# Side-chain requirements for a nanobody against a BrnT family toxin

The target was a BrnT family toxin from Actinomycetes, possibly a single domain of the full protein.

Target sequence: MGSPADAEFLEIDERNELHITKHGITAAELEQVFENYPVWAPNRRGRTATYLMVGRTFGGRPVIAAVFYDEMRRVVRPISVRECTQAEINKWL

Starting nanobody (VHH): QVQLVESGGGLVQPGRSLRLSCAASGYSIRLSVMAWYRQAPGKQRELVASISFTGRAKYADSVKGRFTISRDNGKNTVYLQMNSLKPEDTAVYYCNVIFDDYWGQGTQVTVSS

Here is the predicted structure of the unmutated complex.
Amino acid sequence: MGSPADAEFLEIDERNELHITKHGITAAELEQVFENYPVWAPNRRGRTATYLMVGRTFGGRPVIAAVFYDEMRRVVRPISVRECTQAEINKWL
Amino acid sequence: QVQLVESGGGLVQPGRSLRLSCAASGYSIRLSVMAWYRQAPGKQRELVASISFTGRAKYADSVKGRFTISRDNGKNTVYLQMNSLKPEDTAVYYCNVIFDDYWGQGTQVTVSS
């Protein structure tokens, strides 16, 4: 069973861009988090194959995202994205 | 209708350079991860290079240092600059949109003495 840590690509397109950037995290910033060795965890409140991706941009901005992982394509697709709370920073970062 | 049209292939001697272009129409590449694949006769199609929507490039080990992928979103076009070509680079080269499985028709690159 594959892990989202094995993902090769972050899938952002016209269909999801507006929704995932509505809290002020840009698509470019989210790509930085994906490339910056984020922490992966199961999203226990989410559906099967959903995960949390928690990490920092290259500038240090703490981000938490709910993502769907397509194991066959090795692609993560963001569902929702925001800055971490202080509690989330303490817990994951 | 989505089209990807590759161009720039040809027959060249080892050590020479070629620049491939992939012009997209009916589809904006702005947010896409674009890729070049190649397939030599009797072999599986392999990823050569990819470029993220922010311009971050990744390369197969066999081409690293010799090939450069780039994008021009204003022209809706992706490029592959191929330097120091070797006979083992001989293949049909395909442009691809990773997330939506759009493929071009391919352009033949032949490197031979």

The site comprised strand residues Phe9, Leu10, Glu11 and Val75; helical residues Glu14, Glu17, Ala27, Ala28, Glu31 and Glu35; and loop residues Glu8, Ile12, Phe58, Met72 and Arg73. Both chains are numbered sequentially, without an antibody scheme.

All structures were modelled, and every statement about binding is a prediction drawn from those models rather than a measurement. Each trial mutated the best binder so far, termed the parent.

## The binding loops and the target's strands

Trial 1 combined p.Arg30Tyr in CDR1 with p.Phe53Pro in CDR2. Versus the starting design, this variant was probably the weaker binder. Neither could be placed reliably on the target, so no contacts explained the difference.

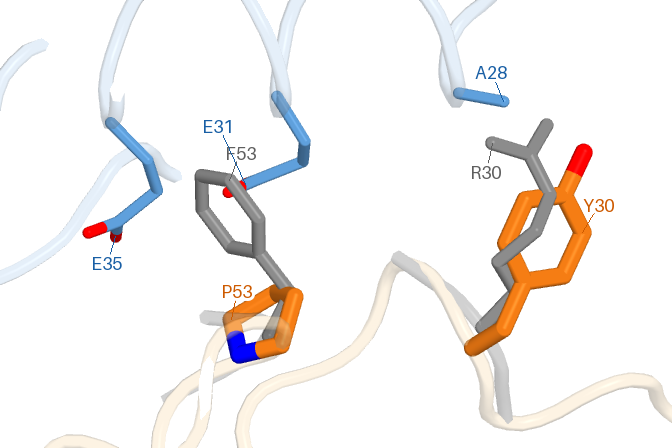
The p.Arg30Tyr and p.Phe53Pro mutations near target Ala28, Glu31 and Glu35, with old side chains gray, new ones orange and target residues blue. Throughout, dashed lines are the polar contacts of just the one model drawn; some don't hold up in repeat predictions, and the text doesn't count them.

Trial 2 introduced p.Val33Ile in CDR1 with p.Ile98Tyr and p.Phe99Trp in CDR3. The binder ended up binding better in the prediction and became the parent. A defined pose emerged, with binder Ile33 against target Phe9, Glu11 and Val75, Tyr98 against target Phe9 and Val75, and Trp99 against target Arg73. The larger side chains plausibly covered this partly hydrophobic patch more fully, although their contributions could not be separated.

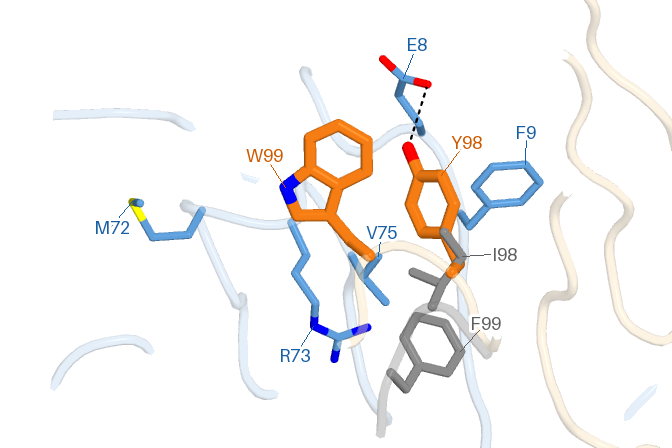
The p.Ile98Tyr and p.Phe99Trp mutations beside target Glu8, Phe9, Met72, Arg73 and Val75.

In trial 3, the p.Ile33Asp form was predicted to grip the target far less tightly. Isoleucine had rested on target Phe9, Glu11 and Val75, whereas aspartate yielded no reliable pose. A carboxylate would presumably be costly to bury against nonpolar residues and be repelled by Glu11.

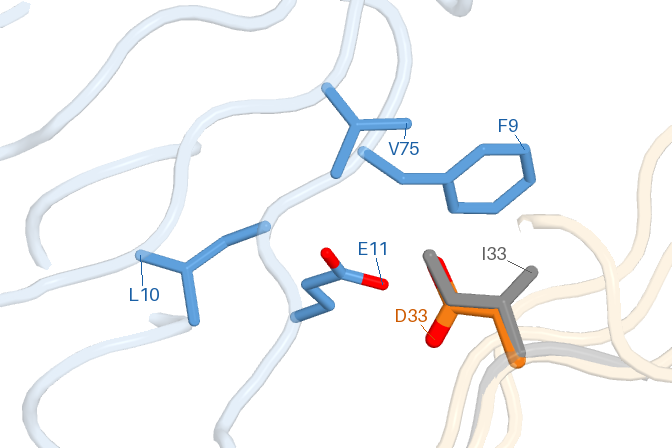
The p.Ile33Asp mutation beside target Phe9, Leu10, Glu11 and Val75.

Trial 4 tested p.Ser50Asn in CDR2, which was probably a much weaker binder than the parent. The serine had touched target Phe9, and the variant lacked a dependable pose. There may have been too little room beside the ring for a larger polar group.

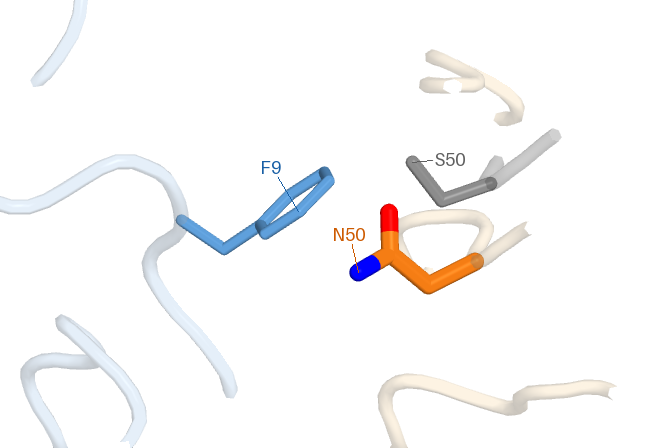
The p.Ser50Asn mutation beside target Phe9.

## CDR2 and the surface around target Glu31

With p.Phe53Lys and p.Thr54Asn in trial 5, predicted binding ended up far worse. Binder Phe53 had lain against target Leu10, Ile12, Ala27 and Glu31, while Thr54 touched target Ala28 and hydrogen-bonded to Glu31. The variant's placement was uncertain. Lysine may have suited the largely nonpolar patch poorly despite the nearby glutamate, but it was not tested alone.

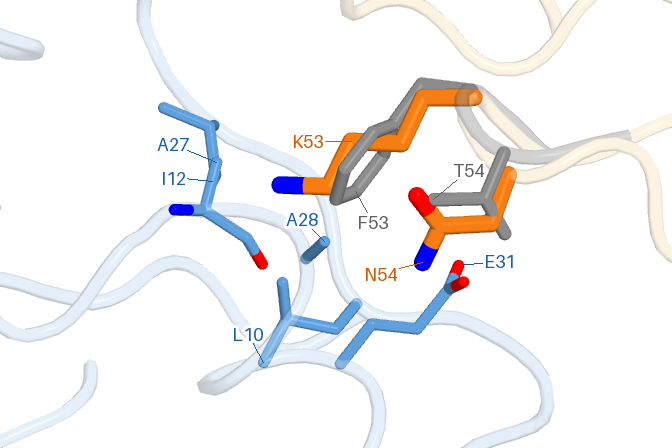
The p.Phe53Lys and p.Thr54Asn mutations among target Leu10, Ile12, Ala27, Ala28 and Glu31.

In trial 6, the form carrying p.Leu31Met, p.Ile33Asp and p.Phe53Tyr was expected to grip much less tightly. Binder Leu31, in CDR1, had contacted target Ile12, Glu14 and Glu17, and no convincing pose remained. Because p.Ile33Asp alone had done the same, little could be learned about the methionine or tyrosine.

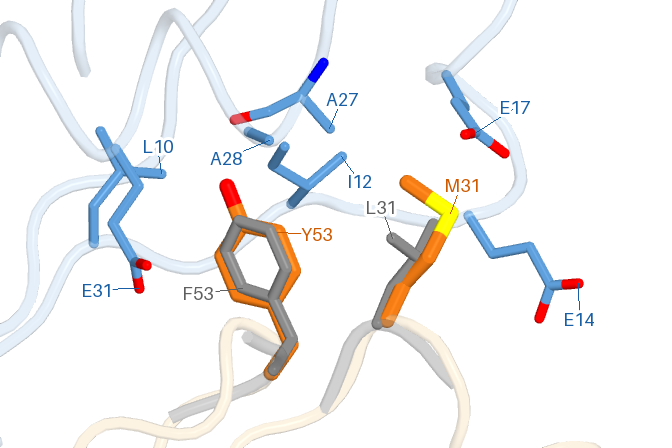
The p.Leu31Met and p.Phe53Tyr mutations near target Ile12, Glu14, Glu17, Ala27 and Glu31.

Versus the parent, the p.Arg56Ala variant of trial 7 was probably the weaker binder. The CDR2 arginine had leaned on target Glu35 and formed a salt bridge with it. Alanine offered neither reach nor charge, and either loss could explain why the pose became unreliable.

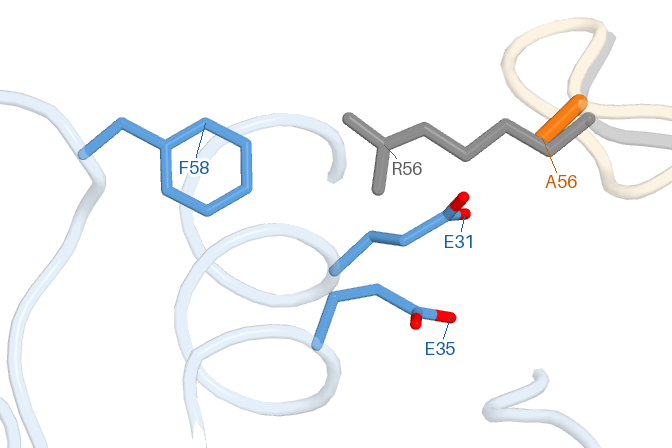
The p.Arg56Ala mutation near target Glu31, Glu35 and Phe58.

As for p.Arg56Tyr with p.Asp100Gly in trial 8, the binder ended up with far better predicted binding and became the parent. Tyr56 gave up the salt bridge but lay across both target Glu31 and Glu35. Position 100, in CDR3, made no persistent contact before or after, although neighbouring Trp99 gained target Met72. Binder Arg30 lost a salt bridge to target Glu14, and binder Lys58 lost a hydrogen bond to the target's Glu8 backbone.

A positive charge at position 56 was thus dispensable in this combination. Broader packing may have helped, as may greater loop flexibility or the removal of a negative charge near an acidic site, but neither mutation was isolated.

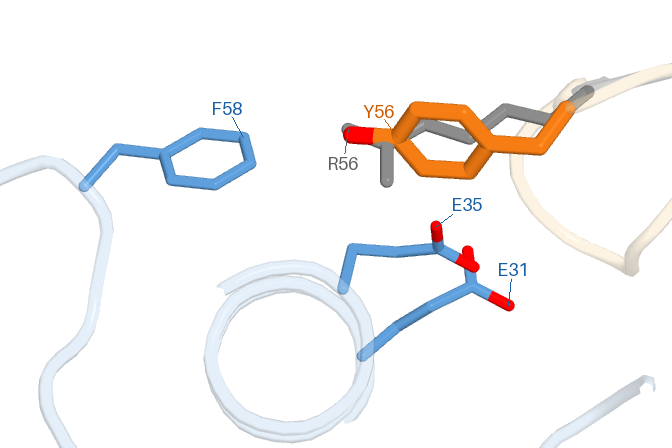
The p.Arg56Tyr mutation near target Glu31, Glu35 and Phe58.

In trial 9, the p.Phe53Met form gripped more tightly in the model and was carried forward. Methionine kept the contacts with target Ile12, Ala27 and Glu31 but not Leu10, and the backbone of binder Thr54 gained a hydrogen bond to target Glu31. A flexible nonpolar chain may have let the loop settle better than the rigid ring had.

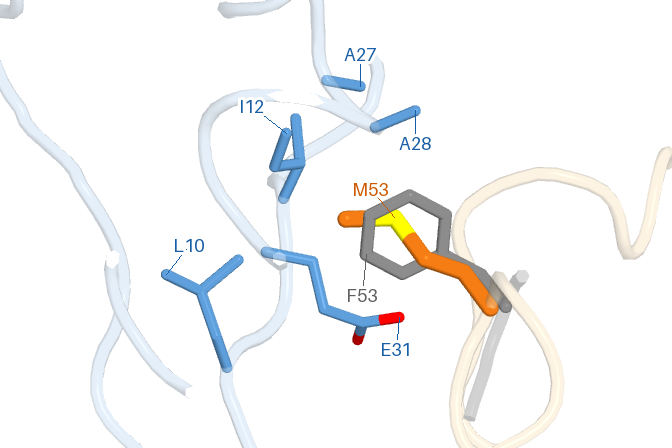
The p.Phe53Met mutation among target Leu10, Ile12, Ala27, Ala28 and Glu31.

## CDR1 and the serines facing target Phe9

Trial 10 paired p.Tyr27Phe with p.Leu31Ile, both in CDR1, giving what was probably a much weaker binder. Binder Tyr27 had no lasting target contact, whereas Leu31 had rested on target Glu14 and Glu17. The variant could not be positioned with confidence. Branching nearer the backbone at position 31, or a change in loop shape through position 27, could have been responsible.

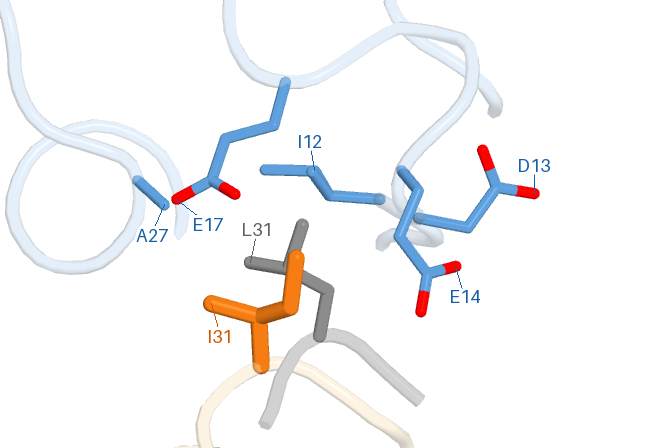
The p.Leu31Ile mutation near target Ile12, Asp13, Glu14, Glu17 and Ala27.

With p.Leu31Phe, p.Ser52Ala and p.Tyr56Phe in trial 11, computed binding ended up far worse. Binder Ser52, in CDR2, had touched target Phe9 and hydrogen-bonded to target Glu31, a bond that alanine's side chain cannot make. Position 31 also grew and position 56 lost its hydroxyl, so the absence of a reliable pose had several possible causes.

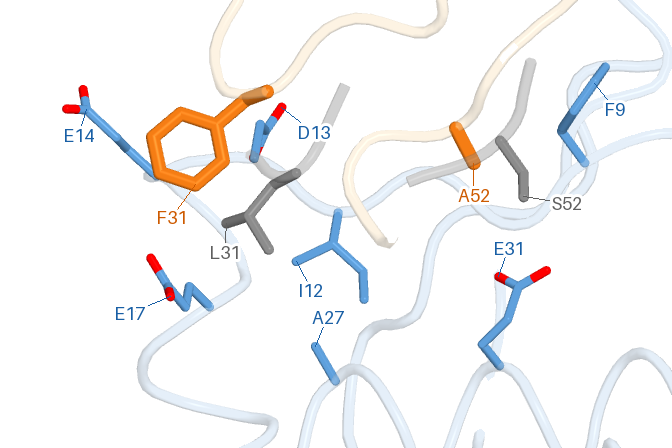
The p.Leu31Phe and p.Ser52Ala mutations near target Phe9, Ile12, Glu14, Glu17 and Glu31.

In trial 12, the p.Ser52Arg form was predicted to grip far less tightly. Although arginine complements glutamate in charge, no credible pose was found. The serine's location between target Phe9 and Glu31 suggested a confined space suited to a small hydrogen-bond donor.

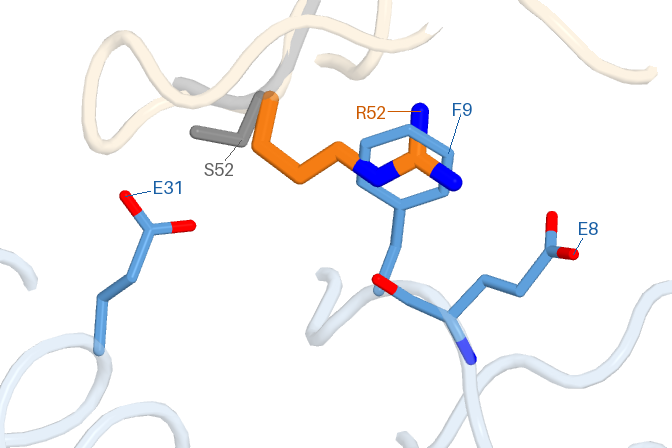
The p.Ser52Arg mutation beside target Glu8, Phe9 and Glu31.

Trial 13 combined p.Ser50Val, p.Ser52Trp and p.Trp99Gln, and this variant was probably much weaker than the parent. It enlarged both serines facing target Phe9 and removed the indole that had covered target Met72 and Arg73. The resulting uncertain pose was consistent with crowding in CDR2, lost packing in CDR3, or both.

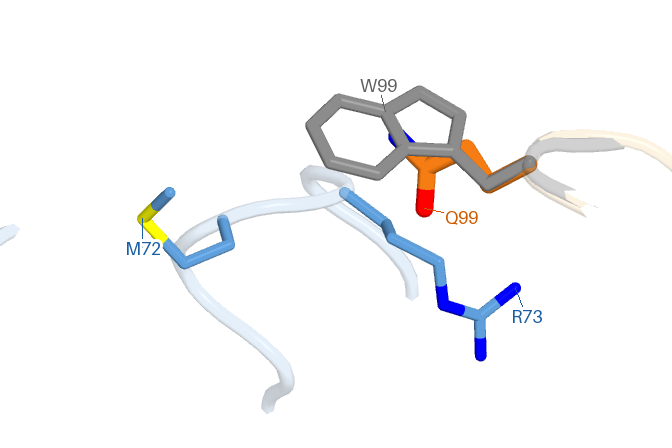
The p.Trp99Gln mutation beside target Met72 and Arg73.

## Binder position 54 and the surrounding contacts

As for p.Thr54Gly in trial 14, the binder was predicted to bind about as well as before, and the parent was retained. Glycine lost threonine's packing on target Ala28 and Glu31 and its side-chain hydrogen bond, but kept the backbone bond to Glu31. The side chain therefore appeared to add little overall.

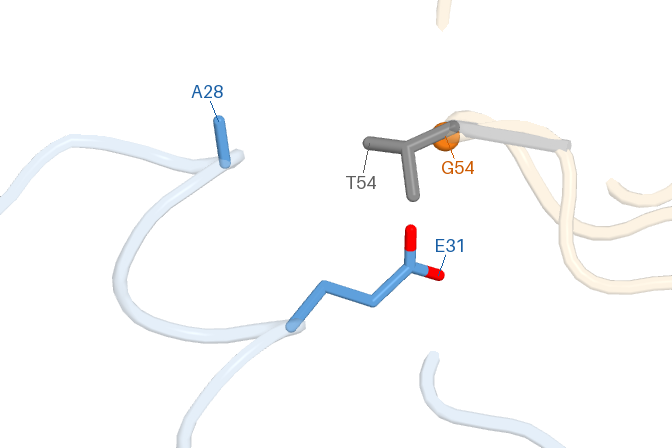
The p.Thr54Gly mutation beside target Ala28 and Glu31.

In trial 15, the form with p.Thr54Asn and p.Tyr98Phe gripped far less tightly in the model. Asn54 preserved threonine's contacts and added a hydrogen bond to the target's Ala28 backbone, while binder Tyr56 gained target Phe58. Phe98 still lay against target Phe9 and Val75 but lost tyrosine's hydrogen bond to target Glu8. That bond was the likeliest explanation, although a cost from asparagine could not be excluded. The added contacts evidently did not compensate.

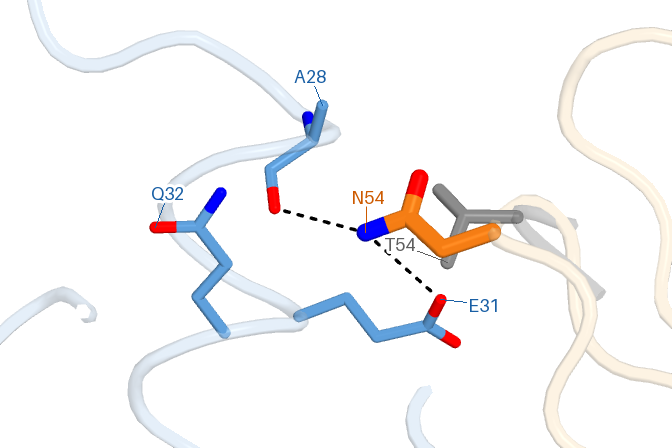
The p.Thr54Asn mutation beside target Ala28, Glu31 and Gln32.

Versus the parent, the trial 16 variant with p.Tyr27Phe, p.Ile33Thr and p.Thr54Ser was probably the weaker binder by a wide margin. It had no well-defined pose. Threonine offered less nonpolar surface than isoleucine to target Phe9 and Val75, a plausible cause, though p.Tyr27Phe had also been present in the weakened variant of trial 10.

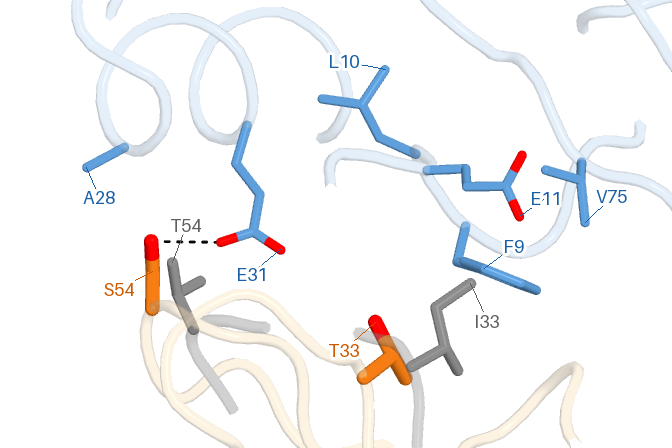
The p.Ile33Thr and p.Thr54Ser mutations near target Phe9, Glu11, Ala28, Glu31 and Val75.

With p.Leu31Glu, p.Ile33Leu and p.Ser50Pro in trial 17, predicted binding ended up far worse. The model gave no trustworthy placement. The new glutamate would have faced like charges on target Glu14 and Glu17, while leucine and proline reshaped positions that had touched target Phe9. Any of these could have contributed.

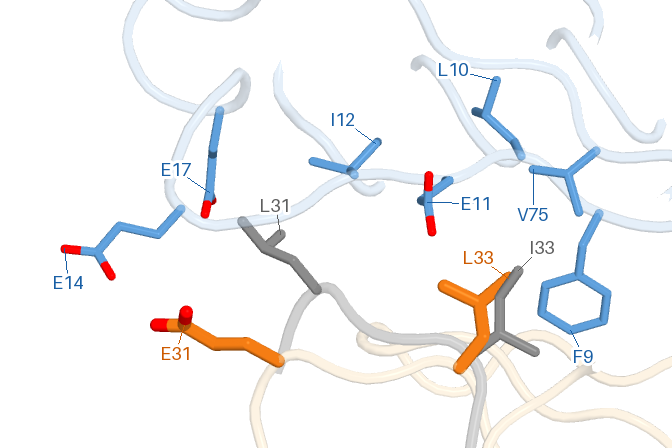
The p.Leu31Glu and p.Ile33Leu mutations near target Phe9, Glu11, Glu14, Glu17 and Val75.

In trial 18, the p.Leu31Tyr form was expected to grip much less tightly. Leucine's fit against target Glu14 and Glu17 gave way to an unresolved pose. Since isoleucine, phenylalanine and glutamate had also appeared in weaker variants, leucine's particular shape may have mattered, although only tyrosine was tested alone.

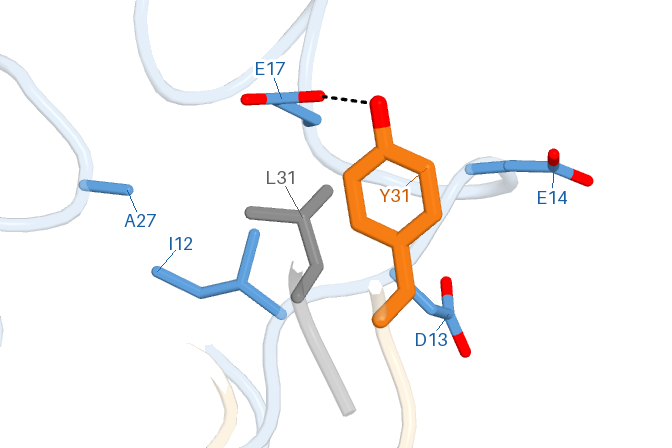
The p.Leu31Tyr mutation near target Ile12, Asp13, Glu14, Glu17 and Ala27.

Versus the parent, the p.Thr54Ser variant of trial 19 was probably an equally good binder, and it was not adopted. Serine kept the backbone and side-chain hydrogen bonds to target Glu31 but lost the packing on Ala28 and Glu31. This agreed with the glycine result and pointed to the CDR1 mutations as the cause in trial 16.

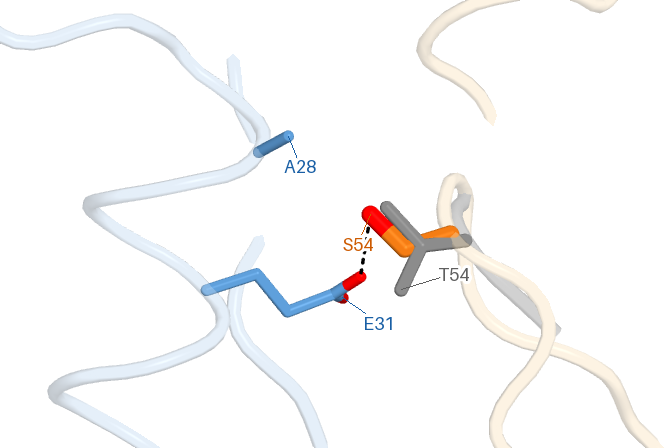
The p.Thr54Ser mutation beside target Ala28 and Glu31.

## The interface as a whole

The best design came from trial 9 and carried p.Val33Ile, p.Phe53Met, p.Arg56Tyr, p.Ile98Tyr, p.Phe99Trp and p.Asp100Gly. It had a confidently modelled interface and was predicted to bind far better than the starting nanobody.

Final sequence: QVQLVESGGGLVQPGRSLRLSCAASGYSIRLSIMAWYRQAPGKQRELVASISMTGYAKYADSVKGRFTISRDNGKNTVYLQMNSLKPEDTAVYYCNVYWGDYWGQGTQVTVSS

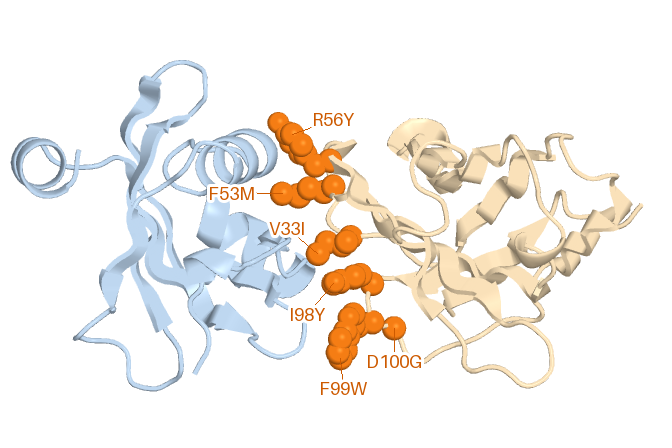
The final complex, with the target pale blue, the binder pale orange and side chains that differ from the start shown as orange spheres.

The predictions favored close packing around target Phe9 and Val75, supplied by a nonpolar isoleucine at binder position 33 and a tyrosine at 98, whose hydroxyl reached target Glu8. Small serines were preferred at 50 and 52, the latter bonding to target Glu31, and tryptophan at 99 covered target Met72 and Arg73.

On the helical side, the models favored leucine at binder position 31, a flexible methionine at 53 and, together with glycine at 100, tyrosine at 56. Position 54 accepted threonine, serine or glycine, each preserving the backbone bond to target Glu31. Binder Arg30 formed a salt bridge with target Glu17 and binder Lys58 touched target Glu8 and Phe9, though neither was tested alone.

The predictions argued against aspartate at binder position 33, larger residues at 50 or 52, tyrosine at 31, alanine at 56 and, less certainly, removing the hydroxyl at 98. Despite the site's many glutamates, they favored well-fitted packing and well-placed hydrogen bonds over simply adding positive charge.